The target is an SMI1/KNR4 family protein from Gammaproteobacteria.

Target sequence: MNILQNLNSKLKIETSESAASSDAINILKQFSKIELPFDYCEIVSEMTEIEILVDNDRYFRIWSPDGCIEMNEAYQIQHYIPCSLAIGDDEGGSALIIMIGNKGFGLYKVDFGDLGFDDAEFISSSLRSLLVDGVGLEKI

Starting nanobody, numbered sequentially along its chain: QVQLQESGGGLVQAGGSLRLSCAASGSVTNINVMGWYRQAPGKQREFVAISLTRSTYYAGSVKGRFTISRDNAKNTVYLQMNSLEPEDTAVYYCNVYYDLEHYWGQGTQVTVSA

Structure prediction before any mutation:
Amino acid sequence: MNILQNLNSKLKIETSESAASSDAINILKQFSKIELPFDYCEIVSEMTEIEILVDNDRYFRIWSPDGCIEMNEAYQIQHYIPCSLAIGDDEGGSALIIMIGNKGFGLYKVDFGDLGFDDAEFISSSLRSLLVDGVGLEKI
Amino acid sequence: QVQLQESGGGLVQAGGSLRLSCAASGSVTNINVMGWYRQAPGKQREFVAISLTRSTYYAGSVKGRFTISRDNAKNTVYLQMNSLEPEDTAVYYCNVYYDLEHYWGQGTQVTVSA
């Protein structure tokens, strides 16, 4: 059973866009300084720009491959965190970034206005851990 | 190097509309990101909206009511604020990300009365 079919009960998909093509995913793979997590690829193969409501009071979004490229380039994320890839945002001014931080490899939250390795808040070990198991949802 | 001038704030009744604008000046070409943040008294500054080259992103609290746009020829970003609520009362700050730096305006007060 896949991630989007087994979302944690605290999560509701509010809006989304069409699935990414394999070409779009491959272009992101070539852009990325890290190997794309299988979880991200699985998700965007079904739908993209996914807006998710958490506990009926908070939002976050998982970007399409094209959205990832545009946002990572626009904010020059890899300048501040070289081995990273931002793949979403909290709709509150923070990026959700796949990186190695003080708690190891995982998903971290960093304010767009204060980008840096030392300011990253660990959210969860993976998108599956966050979206299915609900680990880290309180940090969104 | 980059100076920001906001305008368009003011007092409006709930349900009303305002349009903010912010012009960037100085030695600037091809600004990466232009956007808006806001700060209510006693609260942290919060994200409102940003405009990239092709995409826009909004805070959940303003989605559907606010529209960001930009005129790259004038280095100007706009925020059309519709269906205003008292909770939108804040100082609104223009933000520009350019050449690895964030630039901030002085802010413009928006007050929404019940």

All structures and effects here come from comparing computed models, not from measurements.

## Step 1: Positions 33 and 57

The binder's Val33 changes to Thr and Tyr57 to Asp. Predicted affinity after these changes: greatly reduced.

Val33, in CDR1, rests on the target's Ala74 and Tyr75, while Tyr57, in CDR2, lies against its Arg61, Trp63 and Met71. The variant has no reliable pose, but putting polar groups on these largely greasy surfaces is a plausible cost.

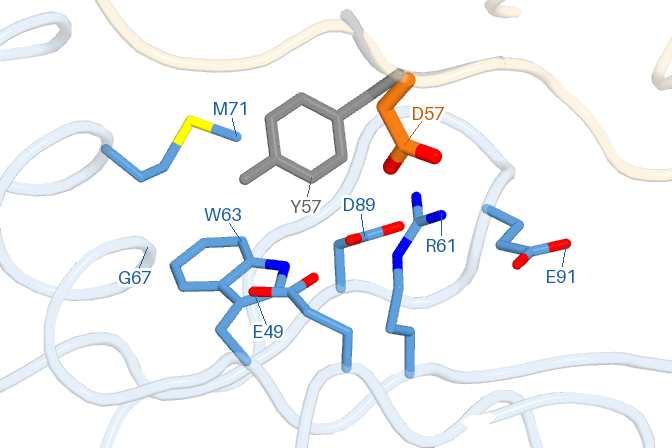
Tyr57 to Asp, overlaid on the earlier pose near target Arg61, Trp63 and Met71, with the old side chain gray, the new one orange and target residues blue. Each close-up shows one of several predicted models, with close polar atoms joined by dashes; the description keeps to bonds found in a majority of the models.

## Step 2: Positions 52 and 58

Leu52 changes to Arg and Tyr58 to Lys. In terms of binding, the pair is predicted to leave the nanobody inferior to the running best, still the starting design.

Both sit in CDR2. Leu52 covers Glu70, Met71 and Ala74 on a target helix, whereas Tyr58 only grazes the target. The new pose is uncertain, though a charge may fit poorly where leucine nestled.

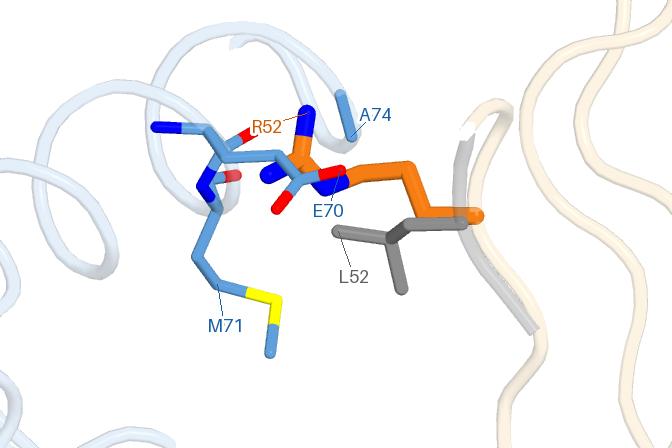
Leu52 to Arg, overlaid on the earlier pose beside target Glu70, Met71 and Ala74.

## Step 3: Positions 55 and 57

After Ser55 to Thr and Tyr57 to Phe, the binder is expected to show a large loss in affinity.

Ser55, in CDR2, hydrogen-bonds to the target's Glu70 through both backbone and side chain. The changes merely add a methyl and remove a hydroxyl, yet the variant cannot be placed confidently, and the old contacts do not explain why.

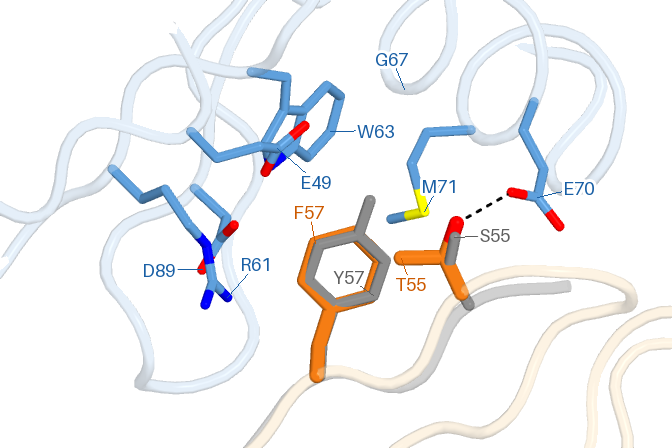
Tyr57 to Phe and Ser55 to Thr, with target Arg61, Trp63, Glu70 and Met71.

## Step 4: Positions 57 and 100

Modelled affinity after Tyr57 to Thr and Leu100 to Ile: sharply reduced.

Leu100, in CDR3, leans on the target's Gln76 and His79, and its backbone hydrogen-bonds to target Tyr80. No dependable pose emerges. Threonine may be too short to replace the tyrosine ring, and isoleucine's earlier branch may alter the loop's fit.

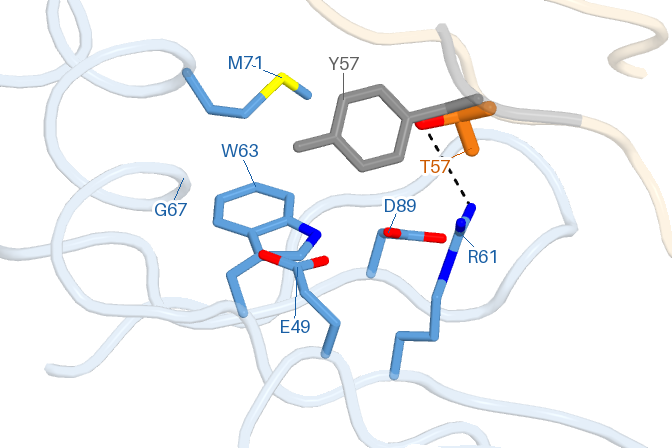
Tyr57 to Thr, with target Arg61, Trp63 and Met71.

## Step 5: Positions 54 and 57

Arg54 to Ser and Tyr57 to Arg are predicted to make the binder superior to the running best.

In CDR2, Ser54 gives up arginine's salt bridge with the target's Glu70 but still hydrogen-bonds to it. Arg57 keeps the packing on target Trp63 and Met71 and adds a salt bridge to Glu49, despite the like charge of target Arg61 nearby. A long stalk with a positive tip seems to suit this spot.

Elsewhere, the binder's Arg45 pairs with target Asp111, while some packing around the helix is lost. Neither change can be credited alone, and both carry forward.

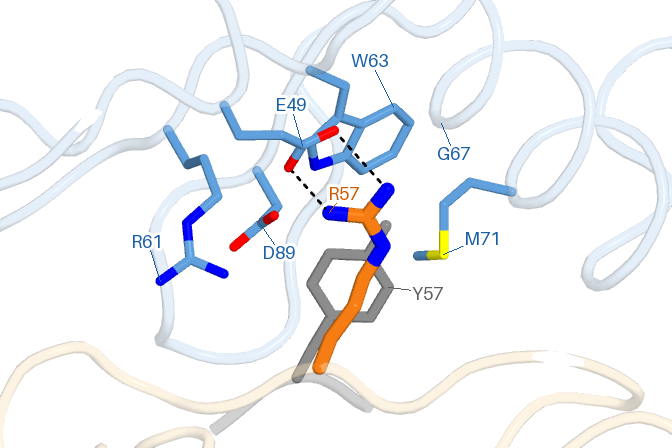
Tyr57 to Arg, with target Glu49, Arg61, Trp63 and Met71.

## Step 6: Positions 57 and 100

After Arg57 to Val and Leu100 to Gly, the binder is expected to lose much of its affinity.

The pose is unreliable, but valine has no charge to offer the target's Glu49. Glycine removes the side chain that lay against its Gln76, His79 and Tyr80, and may loosen CDR3.

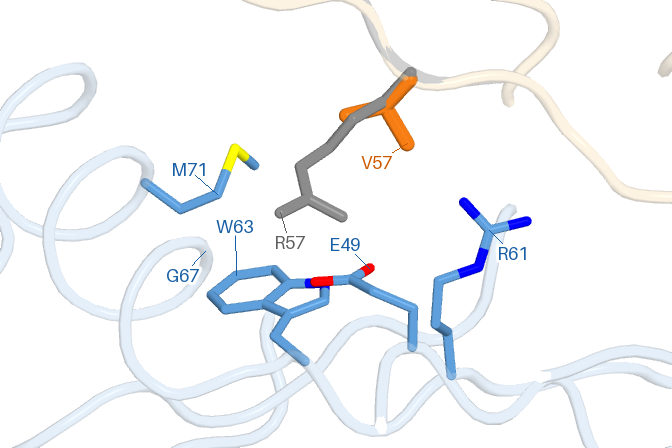
Arg57 to Val, overlaid on the earlier pose near target Glu49, Trp63 and Met71.

## Step 7: Positions 57 and 100

Computed affinity after Arg57 to Lys and Leu100 to Ile: reduced.

Lysine preserves the salt bridge to the target's Glu49 and contact with Met71, but no longer lies on Trp63. Arginine's broad, flat tip may therefore offer more than charge. Ile100 retains only the packing on target Tyr80, so either change could be responsible.

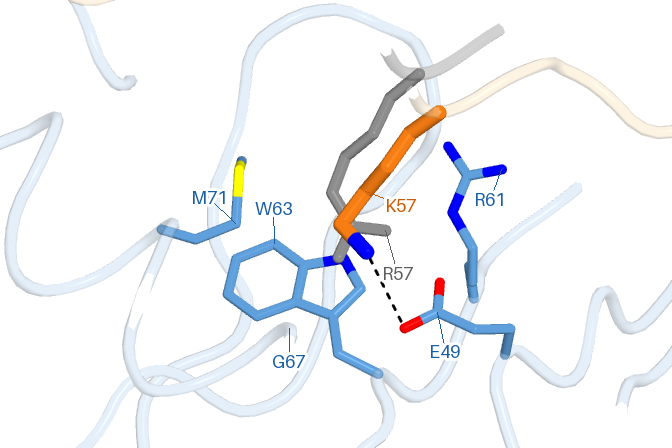
Arg57 to Lys, with target Glu49, Trp63 and Met71.

## Step 8: Positions 52 and 100

Leu52 to Asp and Leu100 to His leave the binder far inferior to the running best in predicted binding.

With no trustworthy pose, the cause is a guess. Aspartate would put a negative charge beside the target's Glu70 and take hydrophobic cover from Met71, while histidine is flatter and more polar than the leucine it replaces.

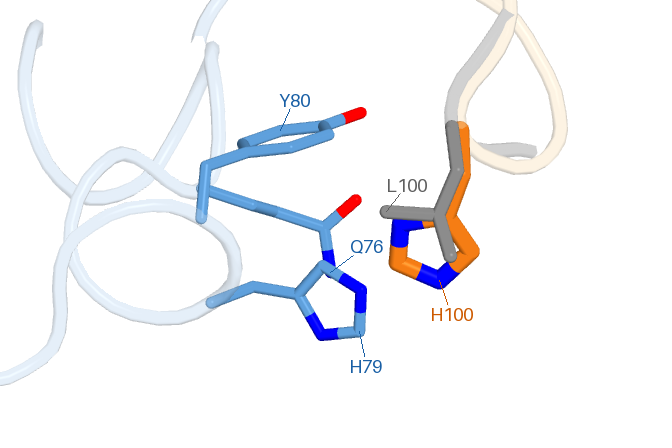
Leu100 to His, overlaid on the earlier pose near target Gln76, His79 and Tyr80.

## Step 9: Positions 55 and 97

After Ser55 to Asn and Tyr97 to Phe, the binder is expected to roughly match the running best in affinity.

Asn55 keeps a hydrogen bond to the target's Glu70 and adds packing there. Tyr97, in CDR3, hydrogen-bonds to target Gln76, Tyr80 and the backbone of Tyr75. Phenylalanine loses those bonds and a contact with Ala74, but stays against Tyr75. Either the hydroxyl contributes little or Asn55 compensates. Neither change is kept.

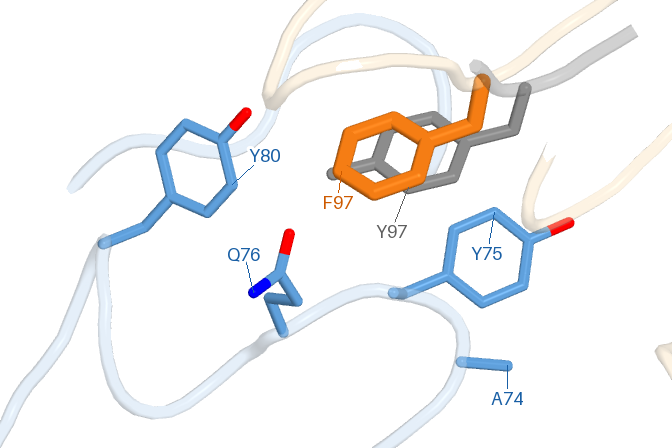
Tyr97 to Phe, with target Ala74, Tyr75, Gln76 and Tyr80.

## Step 10: Positions 57 and 97

Predicted affinity after Arg57 to Ile and Tyr97 to His: reduced.

Ile57 touches the target's Met71 and Asp89 but loses Glu49 and Trp63. His97 still meets target Tyr75, Gln76 and Tyr80, with only the last hydrogen bond surviving. The binder's Arg45 also parts from target Asp111, and new contacts elsewhere apparently cannot cover these losses.

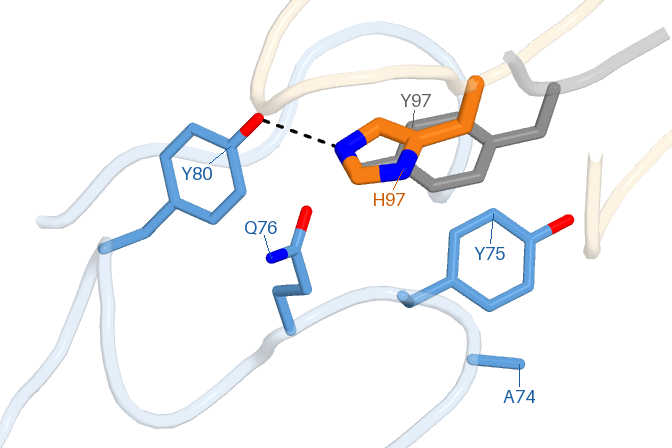
Tyr97 to His, with target Ala74, Tyr75, Gln76 and Tyr80.

## Step 11: Positions 53 and 58

Thr53 to Lys and Tyr58 to Lys are predicted to make the nanobody a far better binder than the running best.

Direct contacts do not explain this. Lys53, in CDR2, only brushes the target's Glu70, as threonine did. Lys58 makes no lasting contact and loses a backbone hydrogen bond to target Arg61. Among other small shifts, the binder's Ile50 regains its packing on target Tyr75.

Extra positive charge may complement this acidic target from a distance. However, Lys58 also appeared in the unfavorable pair of step 2, so context seems to matter. Both lysines carry forward.

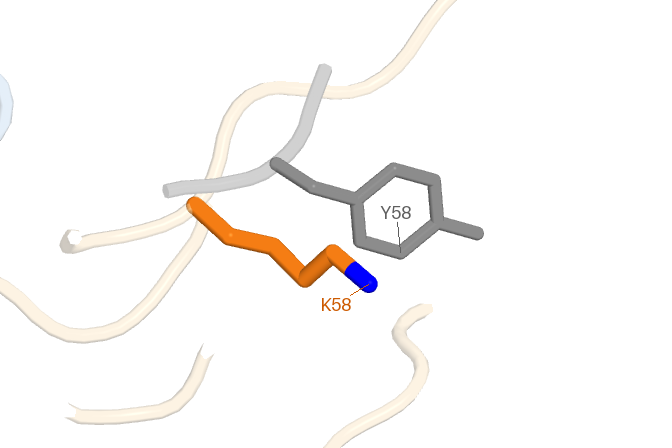
Tyr58 to Lys, with no target residue close enough to be drawn.

## Step 12: Positions 50 and 57

After Ile50 to Arg and Arg57 to Leu, a large loss in affinity is expected.

Ile50, in CDR2, spans the target's Met71 and Tyr75. Arginine hydrogen-bonds to Tyr75 and reaches target Phe112, but leaves Met71 and brings a charge into hydrophobic surroundings. Leu57 holds on to Met71 alone, giving up Glu49 and Trp63.

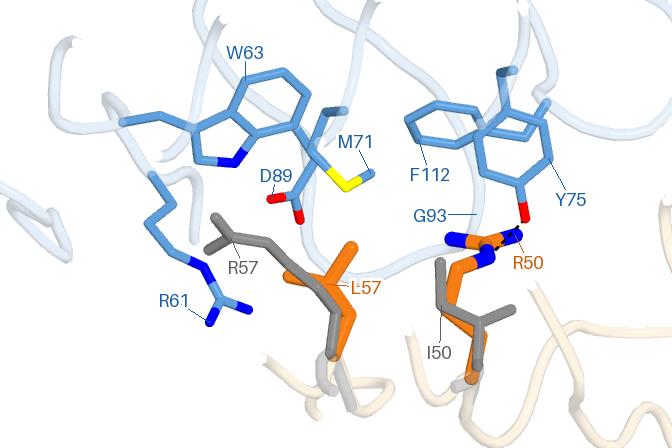
Arg57 to Leu and Ile50 to Arg, with target Trp63, Met71, Tyr75 and Phe112.

## Step 13: Positions 57 and 100

Modelled affinity after Arg57 to His and Leu100 to Met: greatly reduced.

His57 hydrogen-bonds to the target's Arg61 and touches Met71, but it too misses Glu49 and Trp63. Met100 keeps leucine's contacts and adds target Tyr80, which makes position 57 the likelier cause. The binder's Asn32 and Ser55 also each lose a hydrogen bond to the target helix.

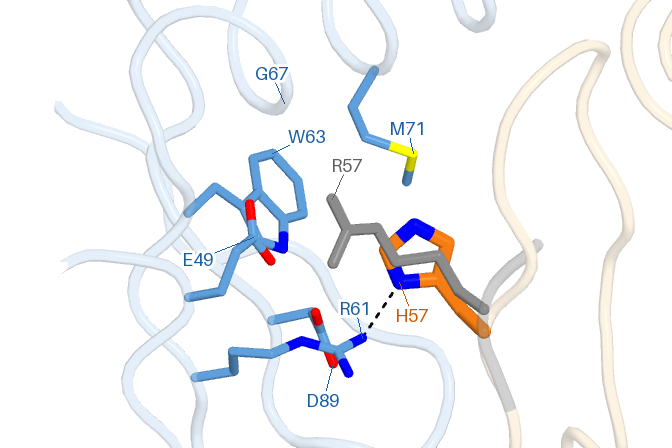
Arg57 to His, with target Glu49, Arg61, Trp63 and Met71.

## Step 14: Positions 32 and 100

In predicted binding, Asn32 to Phe and Leu100 to Met put the nanobody behind the running best.

Asn32, in CDR1, hydrogen-bonds to the backbone of the target's Ala74. Phenylalanine cannot do that and scarcely meets the surface. Met100 again lies on target Gln76, His79 and Tyr80, but any benefit appears too small to compensate.

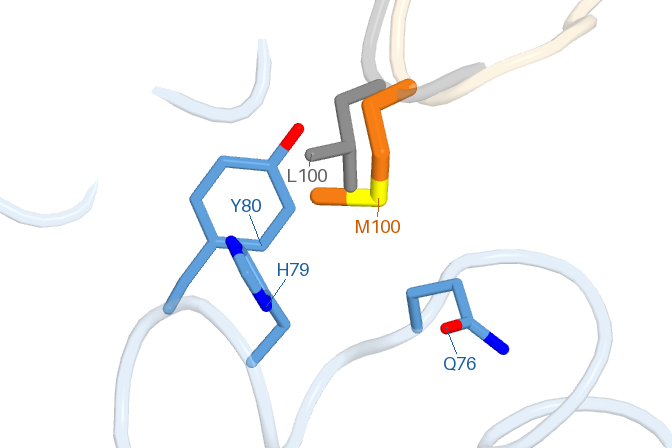
Leu100 to Met, with target Gln76, His79 and Tyr80.

## Step 15: Positions 32 and 100

After Asn32 to Phe and Leu100 to Pro, the binder is expected to show a steep drop in affinity.

Only position 100 differs from step 14, so proline accounts for the further decline. The pose is uncertain, but its rigid ring may distort CDR3 and fall short of the target's Gln76 and His79.

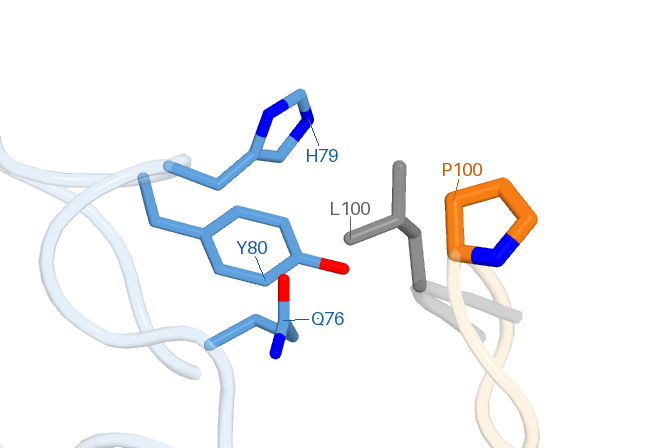
Leu100 to Pro, with target Gln76, His79 and Tyr80.

## What this target wants

The best design comes from step 11 and carries Thr53 to Lys, Arg54 to Ser, Tyr57 to Arg and Tyr58 to Lys. It has a confidently modelled interface and far better predicted binding than the start.

Final sequence: QVQLQESGGGLVQAGGSLRLSCAASGSVTNINVMGWYRQAPGKQREFVAISLKSSTRKAGSVKGRFTISRDNAKNTVYLQMNSLEPEDTAVYYCNVYYDLEHYWGQGTQVTVSA

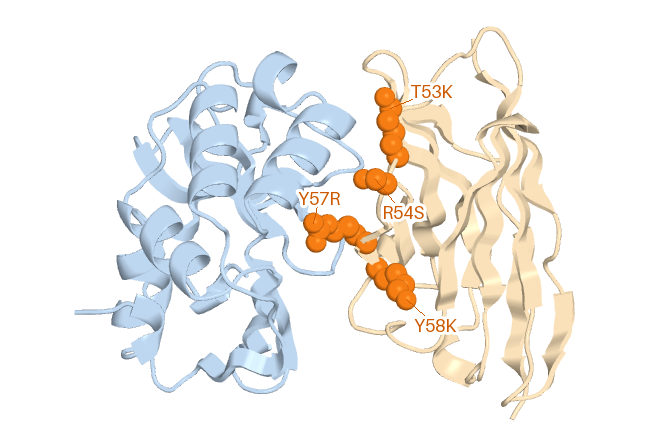
The final complex, with the target pale blue, the binder pale orange and the changed side chains as orange spheres.

The predictions favor hydrophobic side chains at binder positions 33, 50 and 52, covering the target's Met71, Ala74 and Tyr75. Polar residues edge this patch: Asn32 bonds to the backbone of target Ala74, and Ser54 and Ser55 to target Glu70. In CDR3, they favor an aromatic ring at 97 against target Tyr75, and leucine at 100 against Gln76 and His79.

At 57, the models prefer arginine, the only residue tried that both pairs with target Glu49 and lies on Trp63. The framework's Arg45 and Lys63 add salt bridges to target Asp111 and Glu51, and the peripheral lysines at 53 and 58 are favored as a pair.

The predictions argue against charges at 50 or 52, short or uncharged replacements for Arg57, phenylalanine at 32, and glycine or proline at 100. Since every change was tested with a partner, most of these single-position preferences remain inferences.